# Design review: a minibinder for an Archangiaceae response regulator

The target was a two-component system response regulator from Archangiaceae, possibly a single domain of the protein. Its site was a largely hydrophobic surface of helices, a short strand and loops, edged by charged residues.

Target sequence: MVVEDNDEDFDMLQLAFRGASIPNPLFRCADGEETLEFLGHQGRYQEEEQAPRPGLVLLDLNLPGMDGRQVLERLKADASLRSIPVIVFSTSDNPRDVQSCYQLGVSAYLLKPVDLDRFERMVRLLKEFWLDFVVLPALPVAPLRERRWQ

Starting binder: MPDMTKEEAKWFFKELAESAEVYGINNPFFAKLYKEALKRLGDGISDEEFYAILEKVRRDIREYLANQ

Predicted complex (target, then binder):
């Protein structure tokens, strides 16, 4: 899941997902209220099929209305949600912003890359390490597709 | 197992550790985890050693998150 109100930044993330051939569904929330409704199955997200539990949250701090730090605080205060790893992507290198996010329990605070190639590489490795390896159980070697009995 | 190469893993954990170090991060678990992983991903490690390092990092994270 991605929490991002800026269409250009979201389009860059979506392009990076496509460029890395990431098959995972990419769910977007544009503000803090929508994010909390998504994760809590409230409001527009009352059905779980509309808002499946994410394995990873990519959070922008600069959100309209509710600040991204407020979103993070509420996620980590909820016993059912605090185990979801949160990675902050931000344009801010302000030490106070970084410190406050880690005090709230983020898994990483990363500066948004200005370089698309670096961004695609980071997104691919975040997916491979966090989504495919950390969140999911380790799988055996690739499926033997051509193994049929004759 | 993830498809990242040894060089990609070094780059990845360096980016994470540098973010943690440069900005004075107060979450010692992740800061220490990324830095230790980077140190163990030294030159000349075998593929078996590489995958063992990644698996240990995975288990440590899963245990940490489960205890939150």
């Amino acid at each position: 899941m991605v929490v991002e109100d800026n269409d250009e930044d979201f389009d860059m993330l979506q392009l990076a997902f496509r460029g890395a051939s990431i098959p995972n569904p990419l769910f977007r929330c544009a503000d803090g209220e929508e994010t909390l409704e998504f994760l809590g199955h409230q409001g527009r997200y009352q059905e779980e099929e509309q808002a499946p539990r994410p394995g990873l949250v990519l959070l922008d701090l600069n959100l309209p209305g509710m600040d991204g730090r407020q979103v993070l605080e509420r996620l980590k205060a909820d016993a059912s949600l605090r185990s979801i790893p949160v990675i902050v992507f931000s344009t801010s290198d302000n030490p106070r912003d970084v410190q406050s996010c880690y005090q709230l329990g983020v898994s990483a605070y990363l500066l948004k890359p200005v370089d698309l190639d670096r961004f695609e590489r980071m997104v691919r490795l975040l997916k491979e390490f966090w989504l495919d390896f950390v969140v999911l159980p380790a799988l055996p070697v690739a499926p033997l597709r051509e193994r049929r009995w004759q | 197992m993830p498809d990242m190469t040894k060089e990609e893993a070094k780059w990845f954990f360096k980016e994470l550790a540098e973010s943690a170090e440069v900005y004075g991060i107060n979450n010692p678990f992740f800061a220490k985890l990324y830095k230790e992983a980077l140190k163990r991903l030294g030159d000349g490690i075998s593929d078996e050693e590489f995958y063992a390092i990644l698996e240990k990092v995975r288990r440590d994270i899963r245990e940490y998150l489960a205890n939150q």

The 68-residue binder had three helices. Helix 1 lay against target M122, L125 and F129 and reached the strand at Y109, helix 2 met target S107, and helix 3 covered target F133 and V134. Each design was compared with its parent, the best design up to that point. All structures were modeled, so every contact and binding effect here is a prediction, not a measurement.

## E55R+L65Y

The prediction for E55R+L65Y was better binding. In helix 3, L65 had only grazed target S83 and P85. Y65 packed against both and hydrogen-bonded to target S107, whereas position 55 remained marginal. Tyrosine's reach and hydroxyl probably suited this partly polar edge, though neither mutation was tested alone. Both were carried forward.

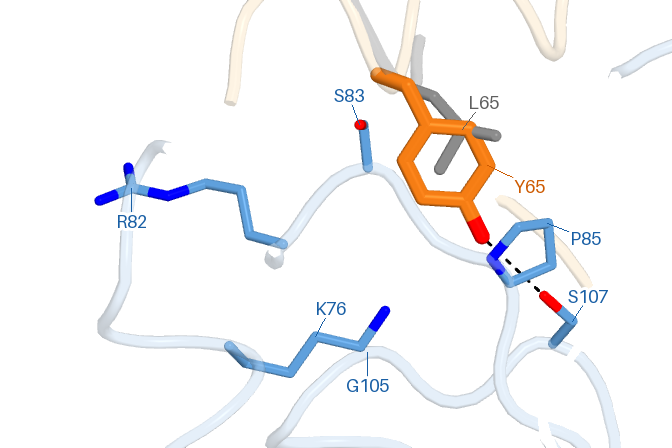
L65Y near target S83, P85 and S107, with the old side chain gray, the new one orange and target residues blue. Here and below, any dashes link polar atoms that lie close in one sampled model; the discussion ignores those that don't recur across predictions.

## Y23A+I25Y

The binding outlook for Y23A+I25Y was positive in the model. In helix 1, Y23 had covered target P95 and V98. A23 met target Y102 instead, and binder V22 took over the vacated patch. Loop residue Y25 made no stable contact. Losing bulk at 23 may have let the helix settle differently. This became the parent.

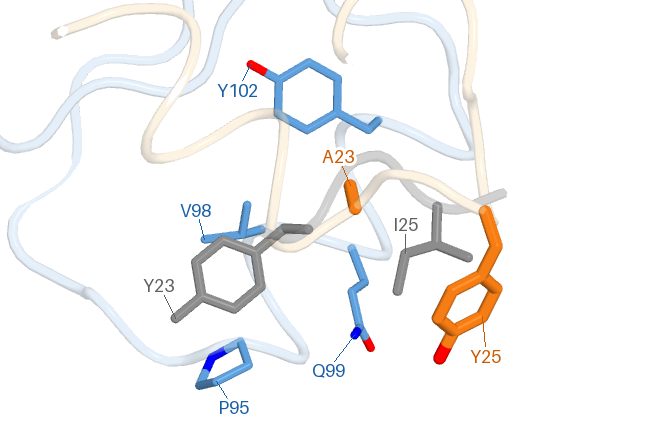
Y23A+I25Y beside target P95, V98, Q99 and Y102.

## V22N+I61R

Bearing V22N+I61R, the binder was predicted to bind far less strongly, and it could not be placed reliably. V22 had covered target P95 and V98, while I61 in helix 3 sat against target F129, W130 and V134. Polar replacements probably suited these patches poorly, especially a charge among aromatic rings. The parent stayed.

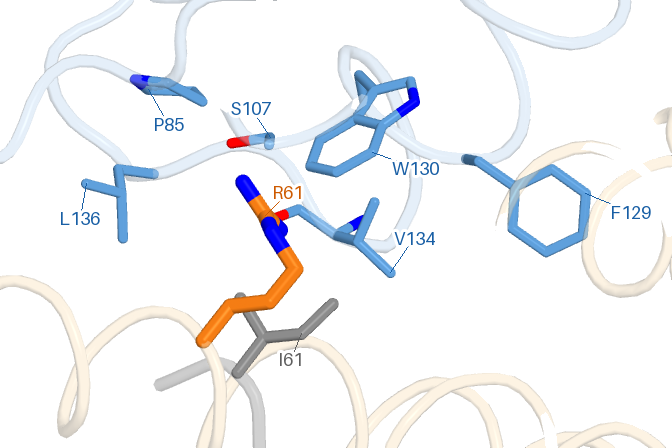
I61R with target F129, W130 and V134.

## P2M+D3Y

Per the model, binding after P2M+D3Y moved downward. In the N-terminal loop, P2 had rested on target E128 and F133, but M2 only brushed E128. Y3 reached target V134 and lacked D3's backbone hydrogen bonds to target R124 and E128. The larger residues apparently unseated the loop, and neither was kept.

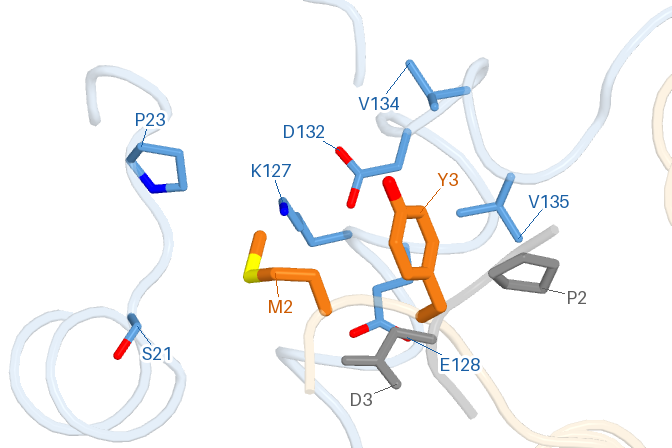
P2M+D3Y with target K127, E128, D132 and V134.

## S19D+Y65R

With S19D+Y65R, the modeled complex weakened sharply and had no dependable pose. S19 in helix 1 had hydrogen-bonded to target Y102 and the Y109 backbone, and Y65 to target S107. Charged groups may have been too costly to shield from water at these sites. The pair was dropped.

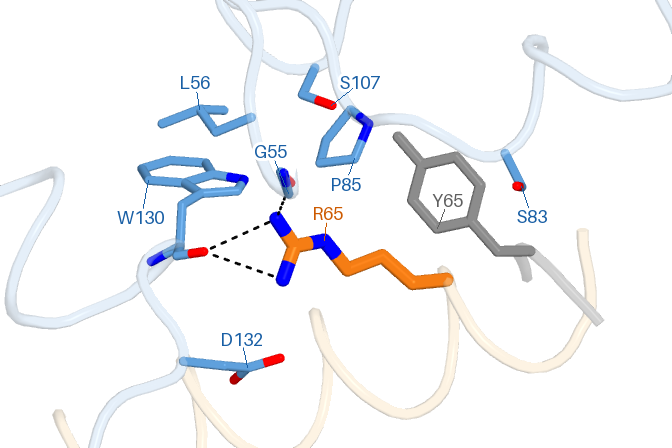
Y65R with target S83, P85, S107 and W130.

## W11E+D43G+Y65L

The computed call on W11E+D43G+Y65L was far worse. W11 in helix 1 had spanned target R121, M122 and L125, while E11 held no contact. L65 kept target S83 but lost L136 and the S107 hydrogen bond. Loop position 43 lay outside the interface, so removing the two aromatics was the likelier cause. The parent was retained.

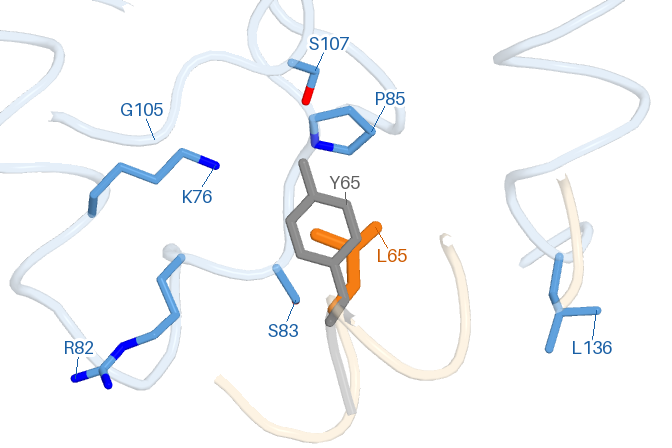
Y65L near target S83, S107 and L136.

## N26R+Y65R

For N26R+Y65R, the predicted binding outlook was negative. Loop position 26 skimmed target Q99 and Q103 before and after. R65 hydrogen-bonded to the target S83 backbone but gave up tyrosine's packing and its bond to target S107, apparently a poor trade. Neither mutation advanced.

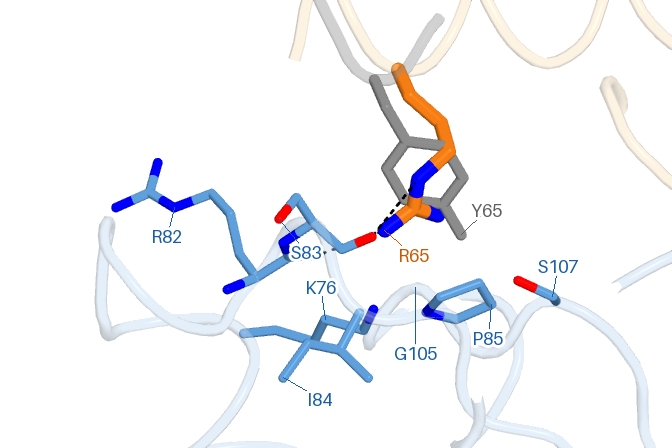
Y65R beside target R82, S83, P85 and S107.

## S19F+R58I

Carrying S19F+R58I, the binder was expected to bind much more weakly. F19 touched target D93, V98, Y109 and L111 but lacked serine's hydrogen bonds. In helix 3, I58 met target F129 and F133 without arginine's bond to the F133 backbone. Added hydrophobic contact seemed unable to replace those polar anchors, and the design was set aside.

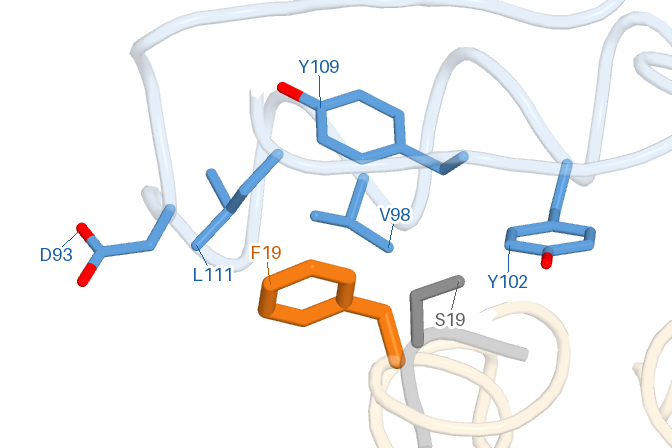
S19F among target D93, V98, Y102, Y109 and L111.

## E8I+R62V

Modeled binding after E8I+R62V fell far below the parent's, with no trustworthy pose. E8 in helix 1 had formed a salt bridge with target R124, and R62 in helix 3 had hydrogen-bonded to the target V134 backbone. Neither new side chain could do the same, which plausibly explained the fall. Both were discarded.

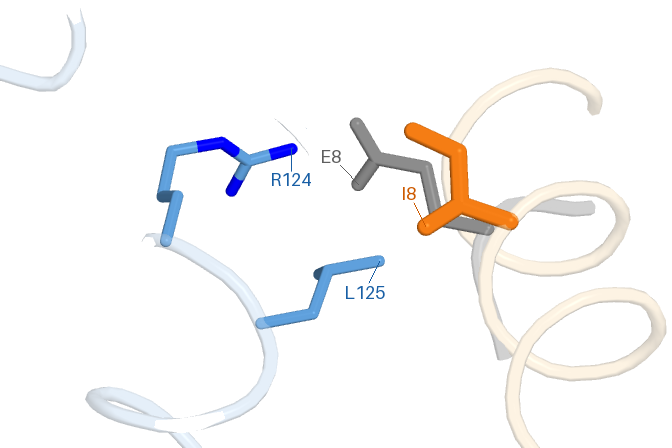
E8I laid onto the parent's pose, beside target R124 and L125.

## W11E+S19D+N26R

Owing to W11E+S19D+N26R, the complex was predicted to weaken. E11 formed a salt bridge with target R121 but left M122 and L125. D19 still touched target Y109, without serine's hydrogen bonds, and R26 bonded to target Q103. The new polar contacts apparently did not repay the losses, so the parent stood.

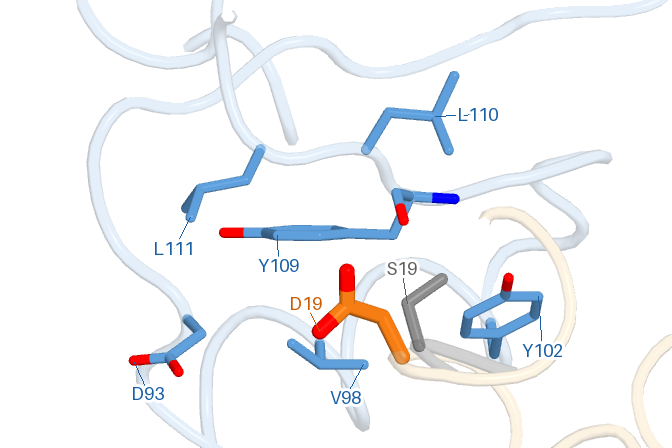
S19D near target D93, Y102 and Y109.

## F30Y+I61V

The model's call on F30Y+I61V was no real difference. In helix 2, Y30 kept the packing against target S107 and W130 and added a hydrogen bond to S107. V61 held target W130 and V134 while exchanging F129 for L136. These conservative mutations may have been individually neutral or may have offset each other. Neither was adopted.

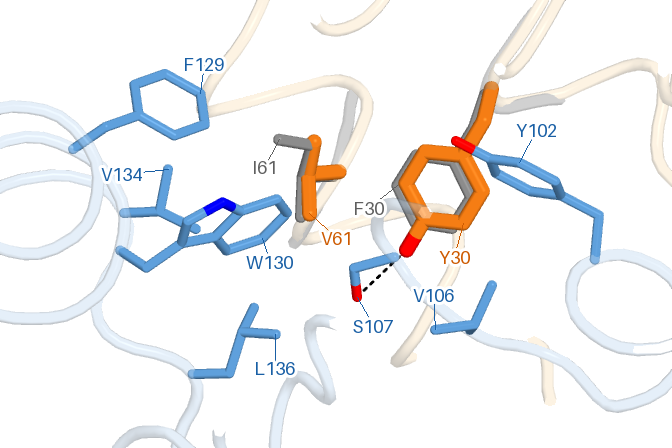
F30Y+I61V with target S107, F129, W130, V134 and L136.

## F12M+V22K+N67S

F12M+V22K+N67S had a positive computed binding outlook. In helix 1, M12 kept target L125 and F129 but released M122 and L126. K22 left the interface, and binder A23 took up target P95 and V98, with S19 also reaching V98. Position 67 in helix 3 made no lasting contact either way.

Flexible methionine may have eased repacking, but the contacts did not single out a cause. Because V22 proved replaceable, I61R looked the likelier problem in V22N+I61R. All three mutations entered the parent.

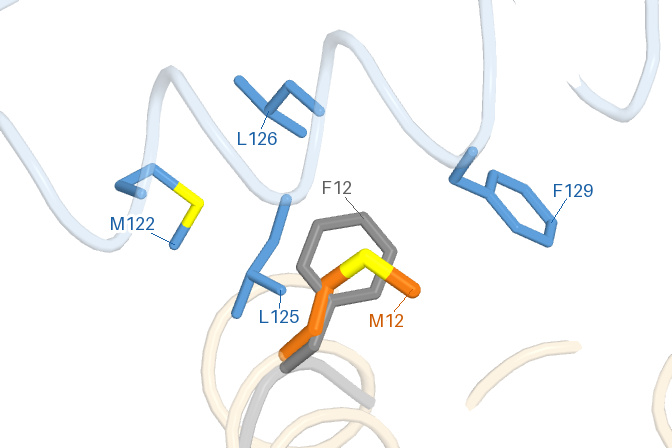
F12M against target M122, L125, L126 and F129.

## P2A+P28Q

With P2A+P28Q, the binder was predicted to hold the target far less tightly. A2 lost proline's contacts with target E128 and F133, and neighboring D3 also let go of E128. In the loop after helix 1, P28 had rested on target Y102, which Q28 scarcely reached. Both prolines may have supplied rigidity as well as packing, and both stayed in the parent.

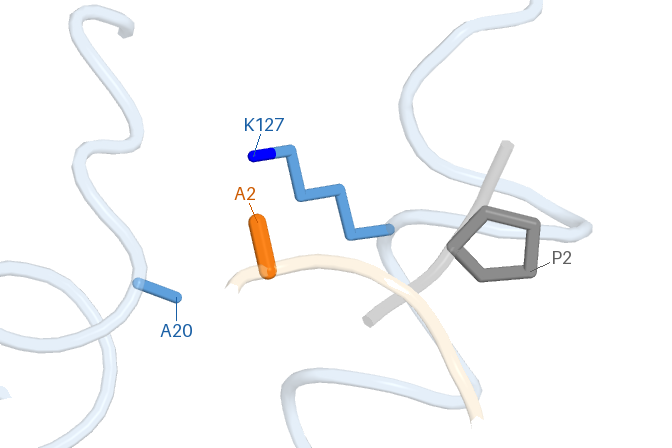
P2A with target A20 and K127, the parent binder laid onto the new pose.

## M4F+Y25L+L54F

Relative to the parent, computed binding after M4F+Y25L+L54F declined. In this parent, Y25 lay against target Q99, Y102 and Q103 and hydrogen-bonded to Q103. L25 gained target V98 but lost Q103. F4 in the N-terminal loop added target E128, and F54 in helix 3 added target F129. Either the missing hydrogen bond or crowding around F129 could have been responsible. None was kept.

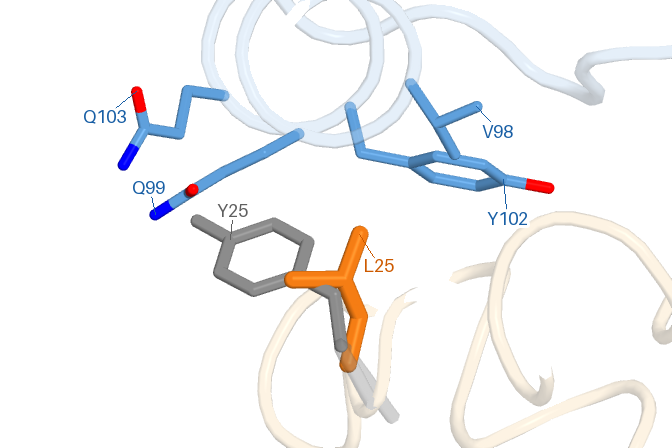
Y25L beside target V98, Q99, Y102 and Q103.

## D3E+I61L

D3E+I61L weakened the predicted complex. E3 remained near the like-charged target E128 but lost the backbone hydrogen bond to it, which binder M4 picked up. L61 touched the same target residues as I61, while binder S19 lost its packing on target V98 and Y109. A subtle shift in seating was possible, but the contacts gave no clear explanation. The parent was unchanged.

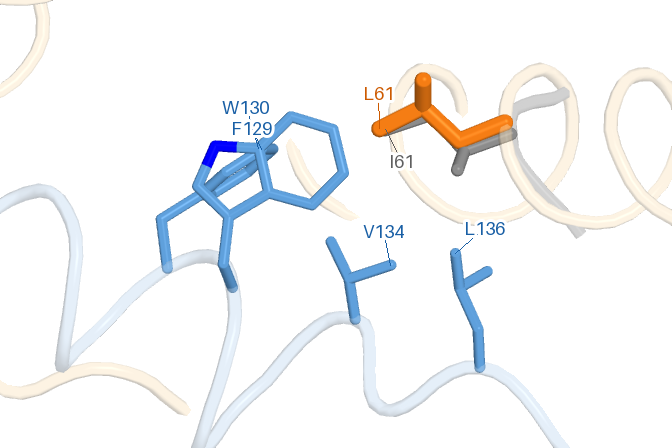
I61L against target F129, W130, V134 and L136.

## Y25H+R62Q

The predicted verdict on Y25H+R62Q was worse. H25 kept none of tyrosine's contacts with target Q99, Y102 and Q103. Q62 touched target L136 instead of hydrogen-bonding to the V134 backbone. Both replacements may have been too short for the former partners, and neither was carried forward.

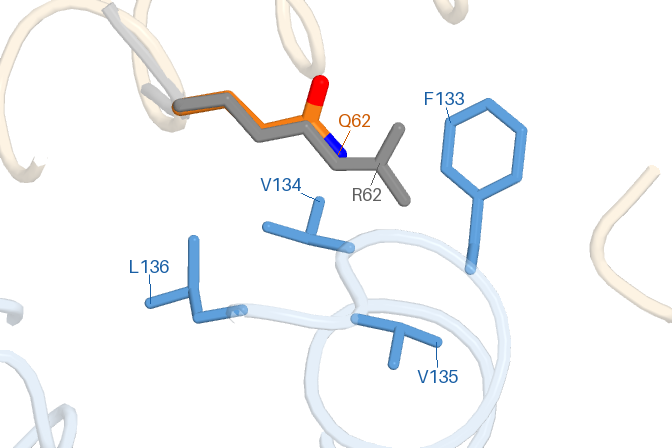
R62Q near target F133, V134, V135 and L136.

## D3N+E8K+Y65K

The modeled binding outlook for D3N+E8K+Y65K was strongly negative, and no reliable pose emerged. Judged from the parent, N3 removed a like charge near target E128, but K8 put one beside target R124 in place of a salt bridge. K65 lacked the ring that had met target R82, S83 and L136. Those costs probably dominated, and the design was rejected.

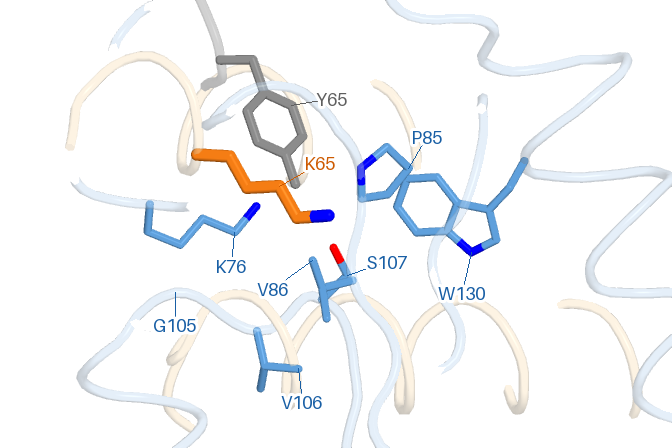
Y65K laid onto the parent's pose, near target K76, P85 and S107.

## The best design

The best design combined E55R+L65Y, Y23A+I25Y and F12M+V22K+N67S. It had a confidently modeled interface and was predicted to bind far better than the starting binder.

Final sequence: MPDMTKEEAKWMFKELAESAEKAGYNNPFFAKLYKEALKRLGDGISDEEFYAILRKVRRDIREYYASQ

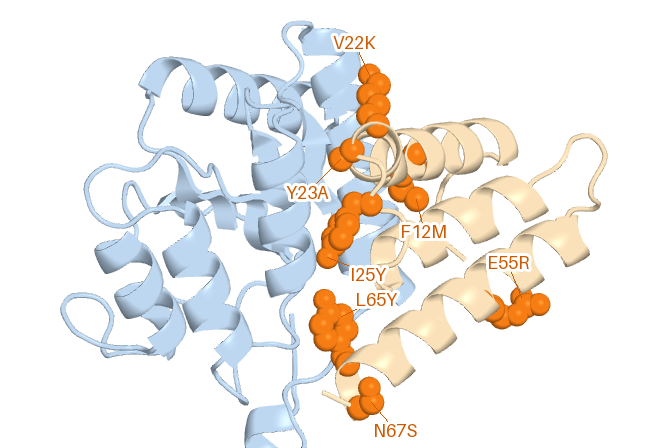
The whole final complex, with the target pale blue, the binder pale orange and side chains that differ from the start as orange spheres.

## What this target wants from a binder

The predictions favored a hydrophobic center, with binder W11 and M12 over target L125 and its neighbors, F30 against target W130, and I61 against target F129, W130 and V134. Valine at 61 was tolerated alongside F30Y, whereas leucine and arginine appeared only in designs predicted to be weaker.

At the edges, they favored tyrosines that both packed and hydrogen-bonded: binder Y65 at target S107 and Y25 at target Q103. Small residues suited binder positions 19 and 23, with serine at 19 bonding to the target strand. The preferred polar anchors were binder E8 and E15 opposite target R124 and R118, and R58 and R62 at the backbone of target F133 and V134.

The predictions argued against charge at binder positions 11, 19, 61 and 65, bulk at 19, loss of the acid at 8, and replacing the arginines at 58 and 62 or the prolines at 2 and 28. Mutations always came in groups and E15 was never varied, so each single-position preference remains an inference.